The surface this nanobody covers is a patch of helix, loop and a little strand on an EthD domain-containing protein from Microbacteriaceae, where hydrophobic side chains lie among small polar ones. All structures and outcomes here are computed, so every statement about binding is a prediction drawn from a modeled interface.

Target sequence: MSAETPSDTHTKDAKMTDAVTPDLQAESALAIRESLITLVNSVDGRDDEFRTWYWGTHVQEVLALPGFIGARTLRLSEEPGGAAPFRYATIYEVEGSASDARNRMFSSGLSTSDAMDLSAMIVAPFTPSAV

Starting nanobody: QVQLVESGGSLVQPGGSLRLSCAASGRSILTLTVGWFRQAPGKEREFVAAIFANLGITNYADSAKGRFTLSRDNTKNTVYLQMNSLKPDDTAVYYCAAKRSFYASARASEYDYWGQGTQVTVSS

Structure prediction before any mutation:
Amino acid sequence: MSAETPSDTHTKDAKMTDAVTPDLQAESALAIRESLITLVNSVDGRDDEFRTWYWGTHVQEVLALPGFIGARTLRLSEEPGGAAPFRYATIYEVEGSASDARNRMFSSGLSTSDAMDLSAMIVAPFTPSAV
Amino acid sequence: QVQLVESGGSLVQPGGSLRLSCAASGRSILTLTVGWFRQAPGKEREFVAAIFANLGITNYADSAKGRFTLSRDNTKNTVYLQMNSLKPDDTAVYYCAAKRSFYASARASEYDYWGQGTQVTVSS
Repeated sequence: MSAETPSDTHTKDAKMTDAVTPDLQAESALAIRESLITLVNSVDGRDDEFRTWYWGTHVQEVLALPGFIGARTLRLSEEPGGAAPFRYATIYEVEGSASDARNRMFSSGLSTSDAMDLSAMIVAPFTPSAV
Repeated sequence: QVQLVESGGSLVQPGGSLRLSCAASGRSILTLTVGWFRQAPGKEREFVAAIFANLGITNYADSAKGRFTLSRDNTKNTVYLQMNSLKPDDTAVYYCAAKRSFYASARASEYDYWGQGTQVTVSS
């Protein structure tokens, strides 16, 4: 009775089968997508008004613009006892250039709120990293 | 309360250049979107360009793209419109406008503060 050889573990050097194709290709496509990331804050004392508008209206308006394919909305989990400069973040997945998507967002005349702190904003395009 | 004062309007020849200034007071331009609109005699007020000064994000009307450039100087609380390759069709009163929003909107009705205008005339 011959021992099972290592060749039993794989017989082909074939590029691993297409069995990994659907999920890995989807993840690979997402890995090349740019993101538009926002870091923002509310005016002091107006957080409820801000969140109602920002999550209830604004994010949906942005997602309706051409090239915006998804959003992940985030809120700062805990304030560590000092002022946090940005309590809200949104990661938008976009098709094509995130710089162009930012320009479309800022030229579209979407709804606004006086509860948003315009002096504390970052809205920046990001390219996937090769790590 | 925001006050806006335009300057730099002048008579120039076709093909010439001109820089308009919009000096703001009462609020930092970093919290404003500043827009330029123009109105020729007998016509509706028309969007030219807008900038959200904090991030430098701009929106240009098609008639302005490639010829006009927005910039700002935060230490002077001032937005500039550099106009190159001017044509007779650019003749108008140019108005600076501002709003407390980060959108660089083309709709005049969204702007809360307006300057009194500066005349630009492009003619031989």

Residues are numbered sequentially along each chain, without an antibody numbering scheme. Each candidate edits the best binder so far, called the reference, and is compared with it.

Q: The binder's T31, in CDR1, rests against target S119. What does T to M at position 31 do?

A: The predicted effect is negative. The candidate cannot be placed on the target with confidence, and the long methionine may not fit where a short threonine sits.

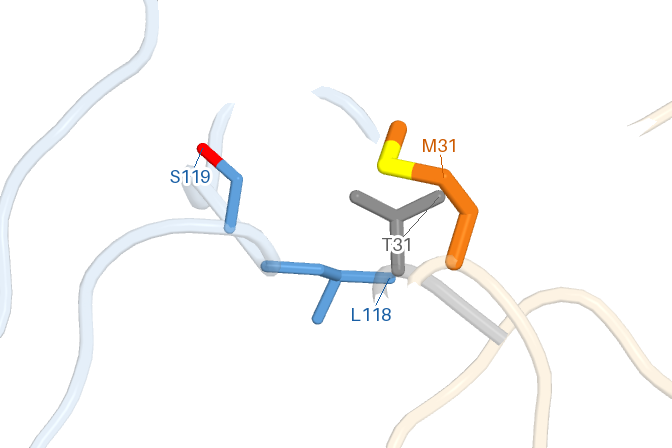
T to M at position 31 near target L118 and S119, with the old side chain gray, the new one orange and target residues blue. These views use one predicted model apiece and draw its polar contacts as dashes; some don't hold up in repeat predictions, and the text doesn't count them.

Q: In CDR2, I57 lies against target R102 and F106. How does I to D at position 57 fare?

A: It has a negative predicted effect and leaves the binding geometry uncertain. Aspartate could in principle pair with the arginine, but it probably makes a poor cover for the phenylalanine ring.

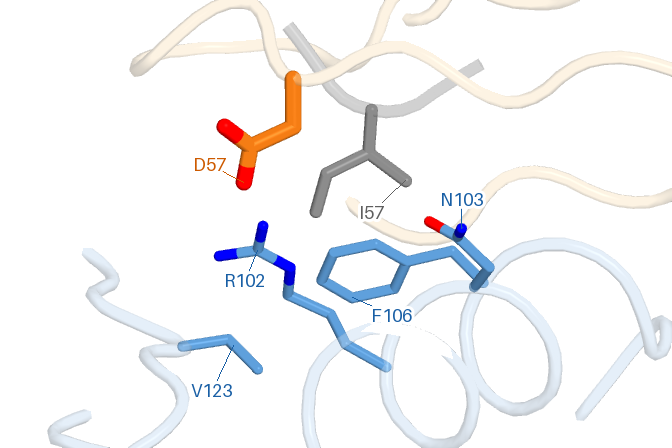
I to D at position 57, with target R102, N103, F106 and V123.

Q: A53, also in CDR2, has no lasting contact with the target. What follows from A to V at position 53?

A: The predicted effect is positive, and this candidate becomes the reference. Valine makes no steady contact either, and the binder's F102 loses touch with target M121. The contacts do not explain the gain.

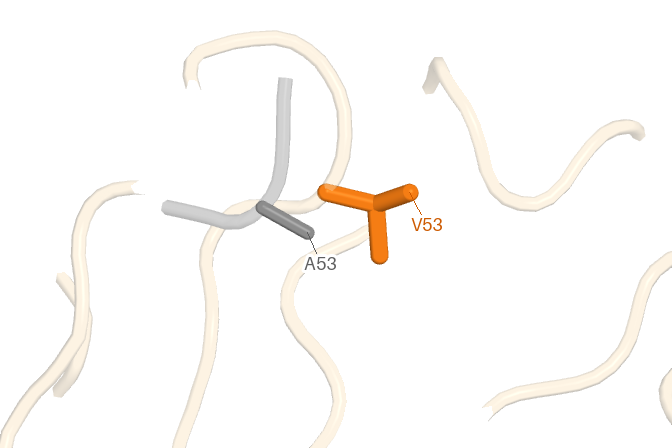
A to V at position 53, with no target residue near enough to draw.

Q: In this reference, Y103 of CDR3 touches target F106, S107 and G109, and hydrogen-bonds to the S107 backbone. What about Y to F at position 103?

A: Here the predicted effect is negative, and no reliable pose emerges. Phenylalanine lacks tyrosine's hydroxyl, which may matter in this arrangement of the loop.

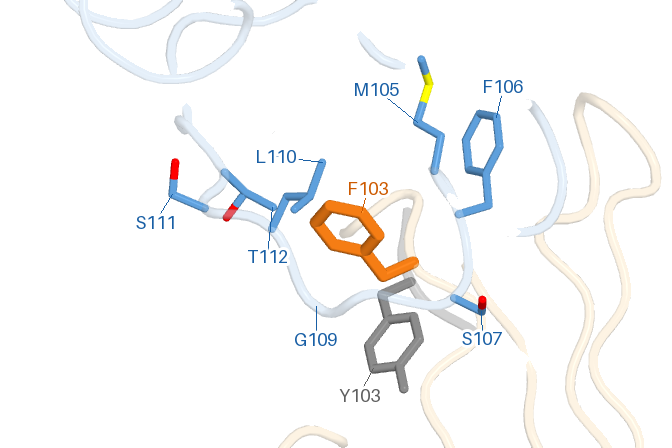
Y to F at position 103, with target residues including F106, S107 and G109.

Q: N54 in CDR2 touches target S119 and hydrogen-bonds to the backbone of L118 and S119. What comes of N to K at position 54?

A: A strongly negative effect is predicted, with no dependable placement of the binder. Lysine's long, charged chain probably cannot reproduce the close hydrogen bonds of a compact amide.

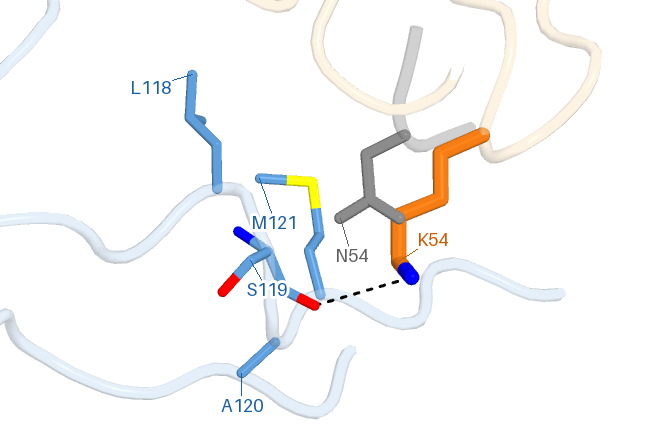
N to K at position 54, beside target L118 through M121.

Q: S101 in CDR3 sits against target T112. How does S to V at position 101 turn out?

A: The predicted effect is negative. Valine still meets T112, and the binder's R100 gains a hydrogen bond to the backbone of target M116, so the contacts leave the decline unexplained.

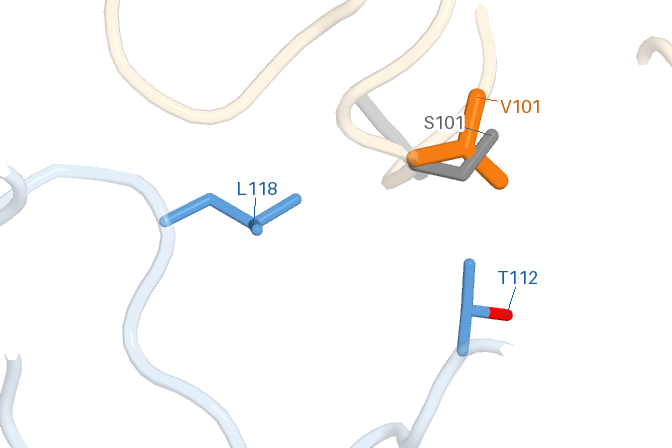
S to V at position 101, with target T112 and L118.

Q: Y103 still lies along target F106, S107 and G109, hydrogen-bonded to the S107 backbone. What happens with Y to E at position 103?

A: The predicted effect is about neutral, and the reference stays. Glutamate touches S107 and hydrogen-bonds to the G109 backbone, which may offset the lost contact with F106.

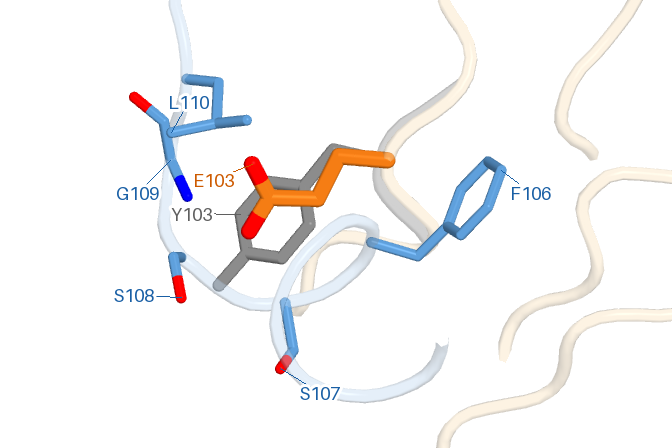
Y to E at position 103, alongside target F106 through L110.

Q: L30 in CDR1 touches target S119, while F102 in CDR3 meets target F106, T112 and L118. What if L to I at position 30 comes with F to P at position 102?

A: Together they have a positive predicted effect, and both enter the reference. I30 only grazes L118 and S119, while P102 keeps F106 and L118 but leaves T112. Proline may stiffen CDR3 in a useful shape, though neither edit can be credited alone.

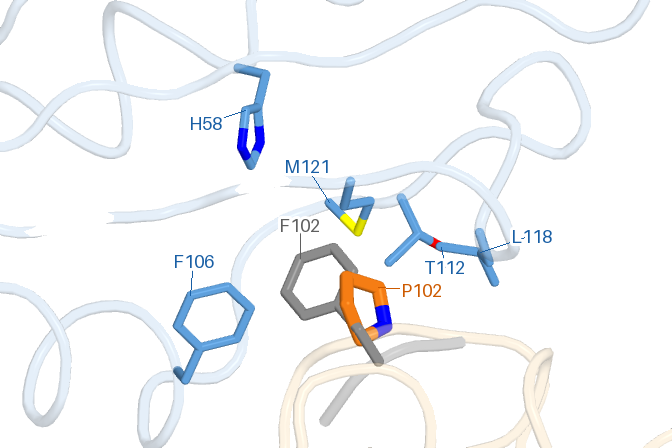
F to P at position 102, with target H58, F106, T112, L118 and M121.

Q: In CDR3, S101 contacts target T112, and S105 just brushes target F106 and S107. What results from S to L at both positions 101 and 105?

A: The predicted effect is strongly negative, and the pose becomes uncertain. The leucines may crowd the loop, but either or both could be responsible.

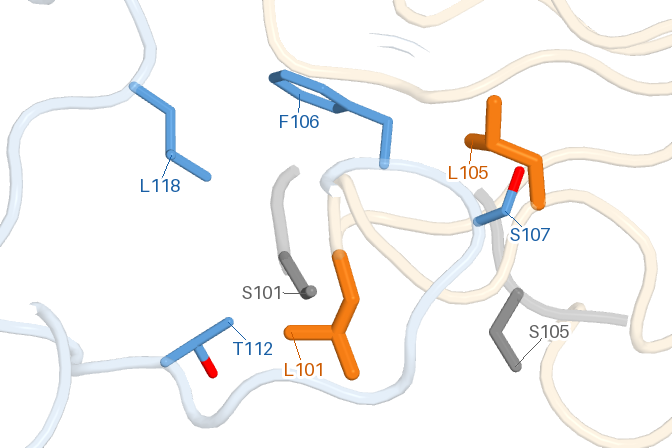
S to L at positions 101 and 105, with target F106, S107, T112 and L118.

Q: The binder's P102 nestles against target F106 and L118. What does P to L at position 102 bring?

A: The prediction is a large negative effect. Yet leucine keeps both contacts and also reaches target M116. This suggests that proline's value lies in restraining the backbone more than in covering surface.

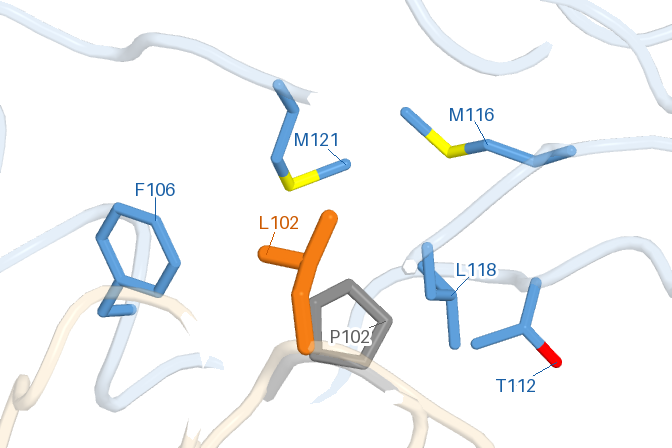
P to L at position 102, with target F106, T112, M116, L118 and M121.

Q: S101 touches target T112, and Y103 now lies against target F106, L110 and T112 while hydrogen-bonding to target H58. How do S to G at position 101 and Y to V at position 103 fare together?

A: Their predicted effect is strongly negative, with no trustworthy pose. Glycine may loosen the loop, and valine may be too short to span this site, but the two effects cannot be separated.

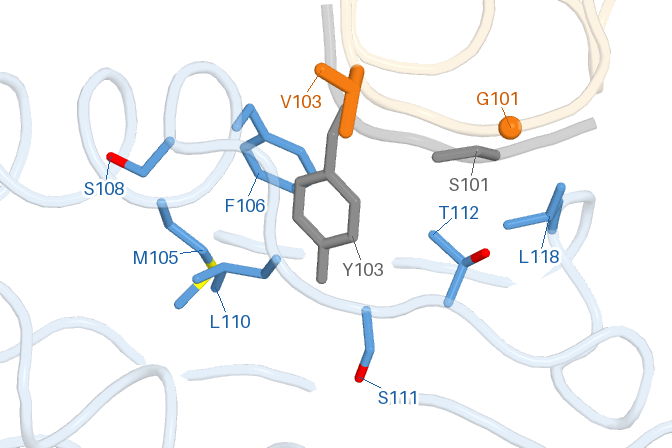
S to G at position 101 and Y to V at position 103, with target residues including F106, L110 and T112.

Q: The binder's R107, in CDR3, makes no consistent contact with the target. What about R to L at position 107?

A: A roughly neutral effect is predicted, so the edit is not kept. Leucine also stays clear of the target, and the charge here seems to matter little.

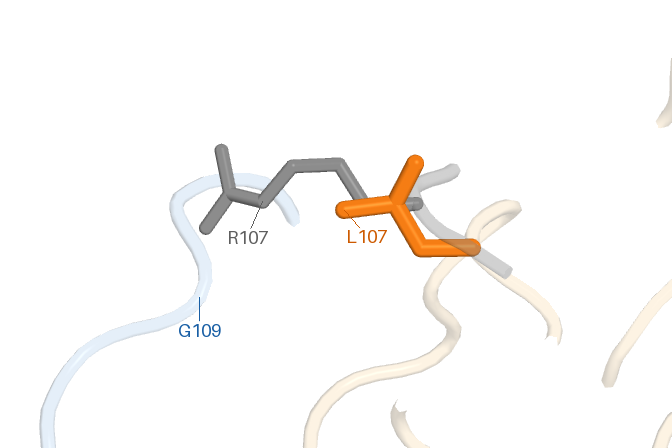
R to L at position 107, with target G109.

Q: F52 in CDR2 presses against target F106, L118 and M121. What follows from F to W at position 52?

A: The predicted effect is negative and large, and the binder finds no convincing position. Tryptophan's double ring is probably too bulky for the space among these hydrophobic side chains.

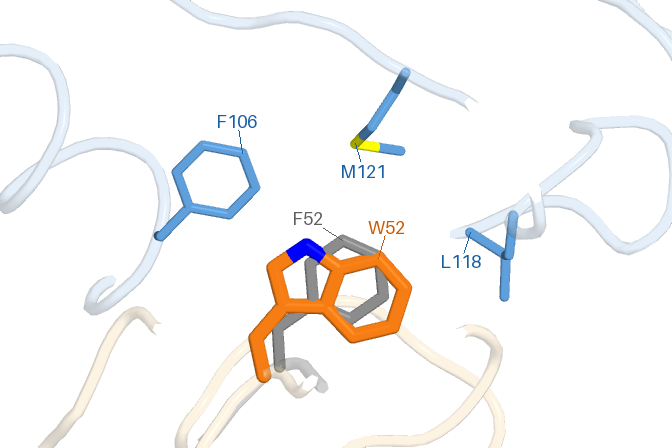
F to W at position 52, among target F106, L118 and M121.

Q: Y103 hydrogen-bonds to target H58 and contacts target F106, L110 and T112. What does Y to F at position 103 do in this reference?

A: This time the predicted effect is positive, and the edit is carried forward. The ring lies against target H58, M105, F106, L110 and S111, and the binder's T31 gains contact with L118. The same edit was unfavorable before I30 and P102 arrived. They may have shifted the ring into a more hydrophobic setting where the hydroxyl is dispensable.

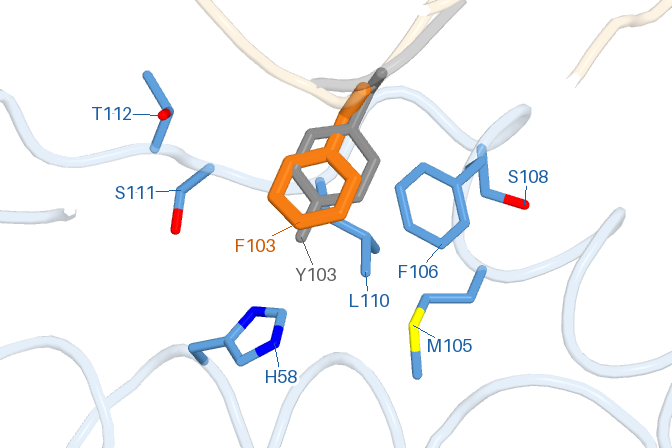
Y to F at position 103, with target residues including H58, M105, F106 and L110.

Q: In CDR2, N54 hydrogen-bonds to the backbone of target L118 and S119, and L55 touches target F106, M121 and V123. What comes of N to F at position 54 with L to Y at position 55?

A: A strongly negative effect is predicted, and the docking is unreliable. Phenylalanine cannot make asparagine's side-chain hydrogen bonds, which fits the lysine result, though tyrosine's bulk may also contribute.

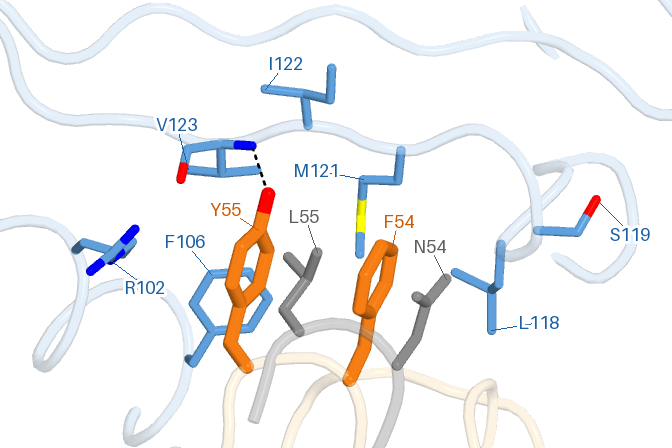
N to F at position 54 and L to Y at position 55, with target residues including F106, L118, S119, M121 and V123.

Q: T31 touches target L118 and S119, and P102 meets target F106 and L118. What happens with T to M at position 31 plus P to I at position 102?

A: For this pair the predicted effect is strongly negative, and no pose is well supported. Methionine was unfavorable alone, as was replacing proline with leucine, so both edits may contribute.

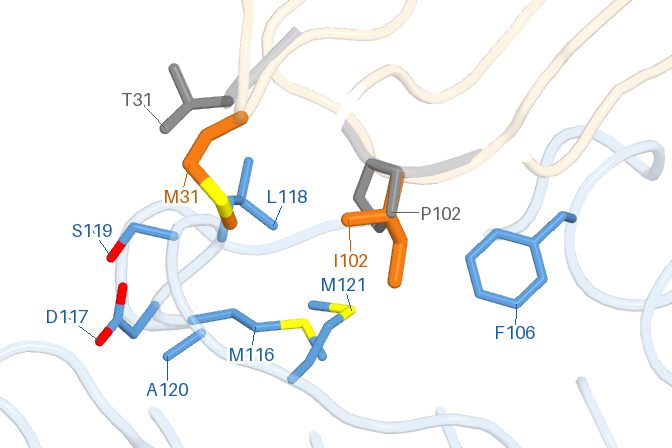
T to M at position 31 and P to I at position 102, laid onto the reference's pose, with target residues including F106, L118 and S119.

The best design overall carries L to I at position 30, A to V at position 53, F to P at position 102 and Y to F at position 103. Its predicted binding is far better than the start's, and its modeled interface is moderately confident.

Final nanobody: QVQLVESGGSLVQPGGSLRLSCAASGRSIITLTVGWFRQAPGKEREFVAAIFVNLGITNYADSAKGRFTLSRDNTKNTVYLQMNSLKPDDTAVYYCAAKRSPFASARASEYDYWGQGTQVTVSS

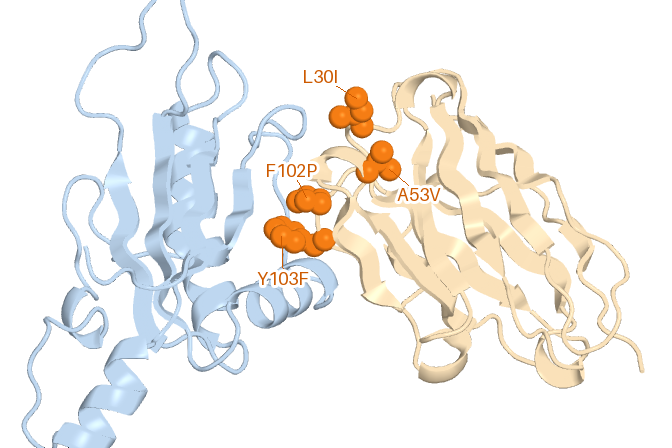
The whole final complex, with the target pale blue, the binder pale orange and the side chains that differ from the start as orange spheres.

The predictions favor a binder that surrounds target F106 with well-fitted hydrophobic side chains. F52, L55 and I57 do this from CDR2, between them also reaching target R102, M121 and V123. From CDR3, P102 meets target F106 and L118, and F103 extends to target H58, M105 and L110. Phenylalanine is favored at position 103 only once I30 and P102 are present.

Around that core, the predictions favor compact polar residues: N54 hydrogen-bonding to the backbone of target L118 and S119, T31 beside the same pair, and S101 against target T112. The backbone of the binder's A104 also hydrogen-bonds to that of target F106 and G109. Valine is preferred to alanine at position 53, despite making no steady contact.

The predictions argue against larger side chains at binder positions 31, 52, 54 and 101, against aspartate at 57, and against giving up proline at 102. On this surface, extra bulk or added contacts do not by themselves improve predicted binding.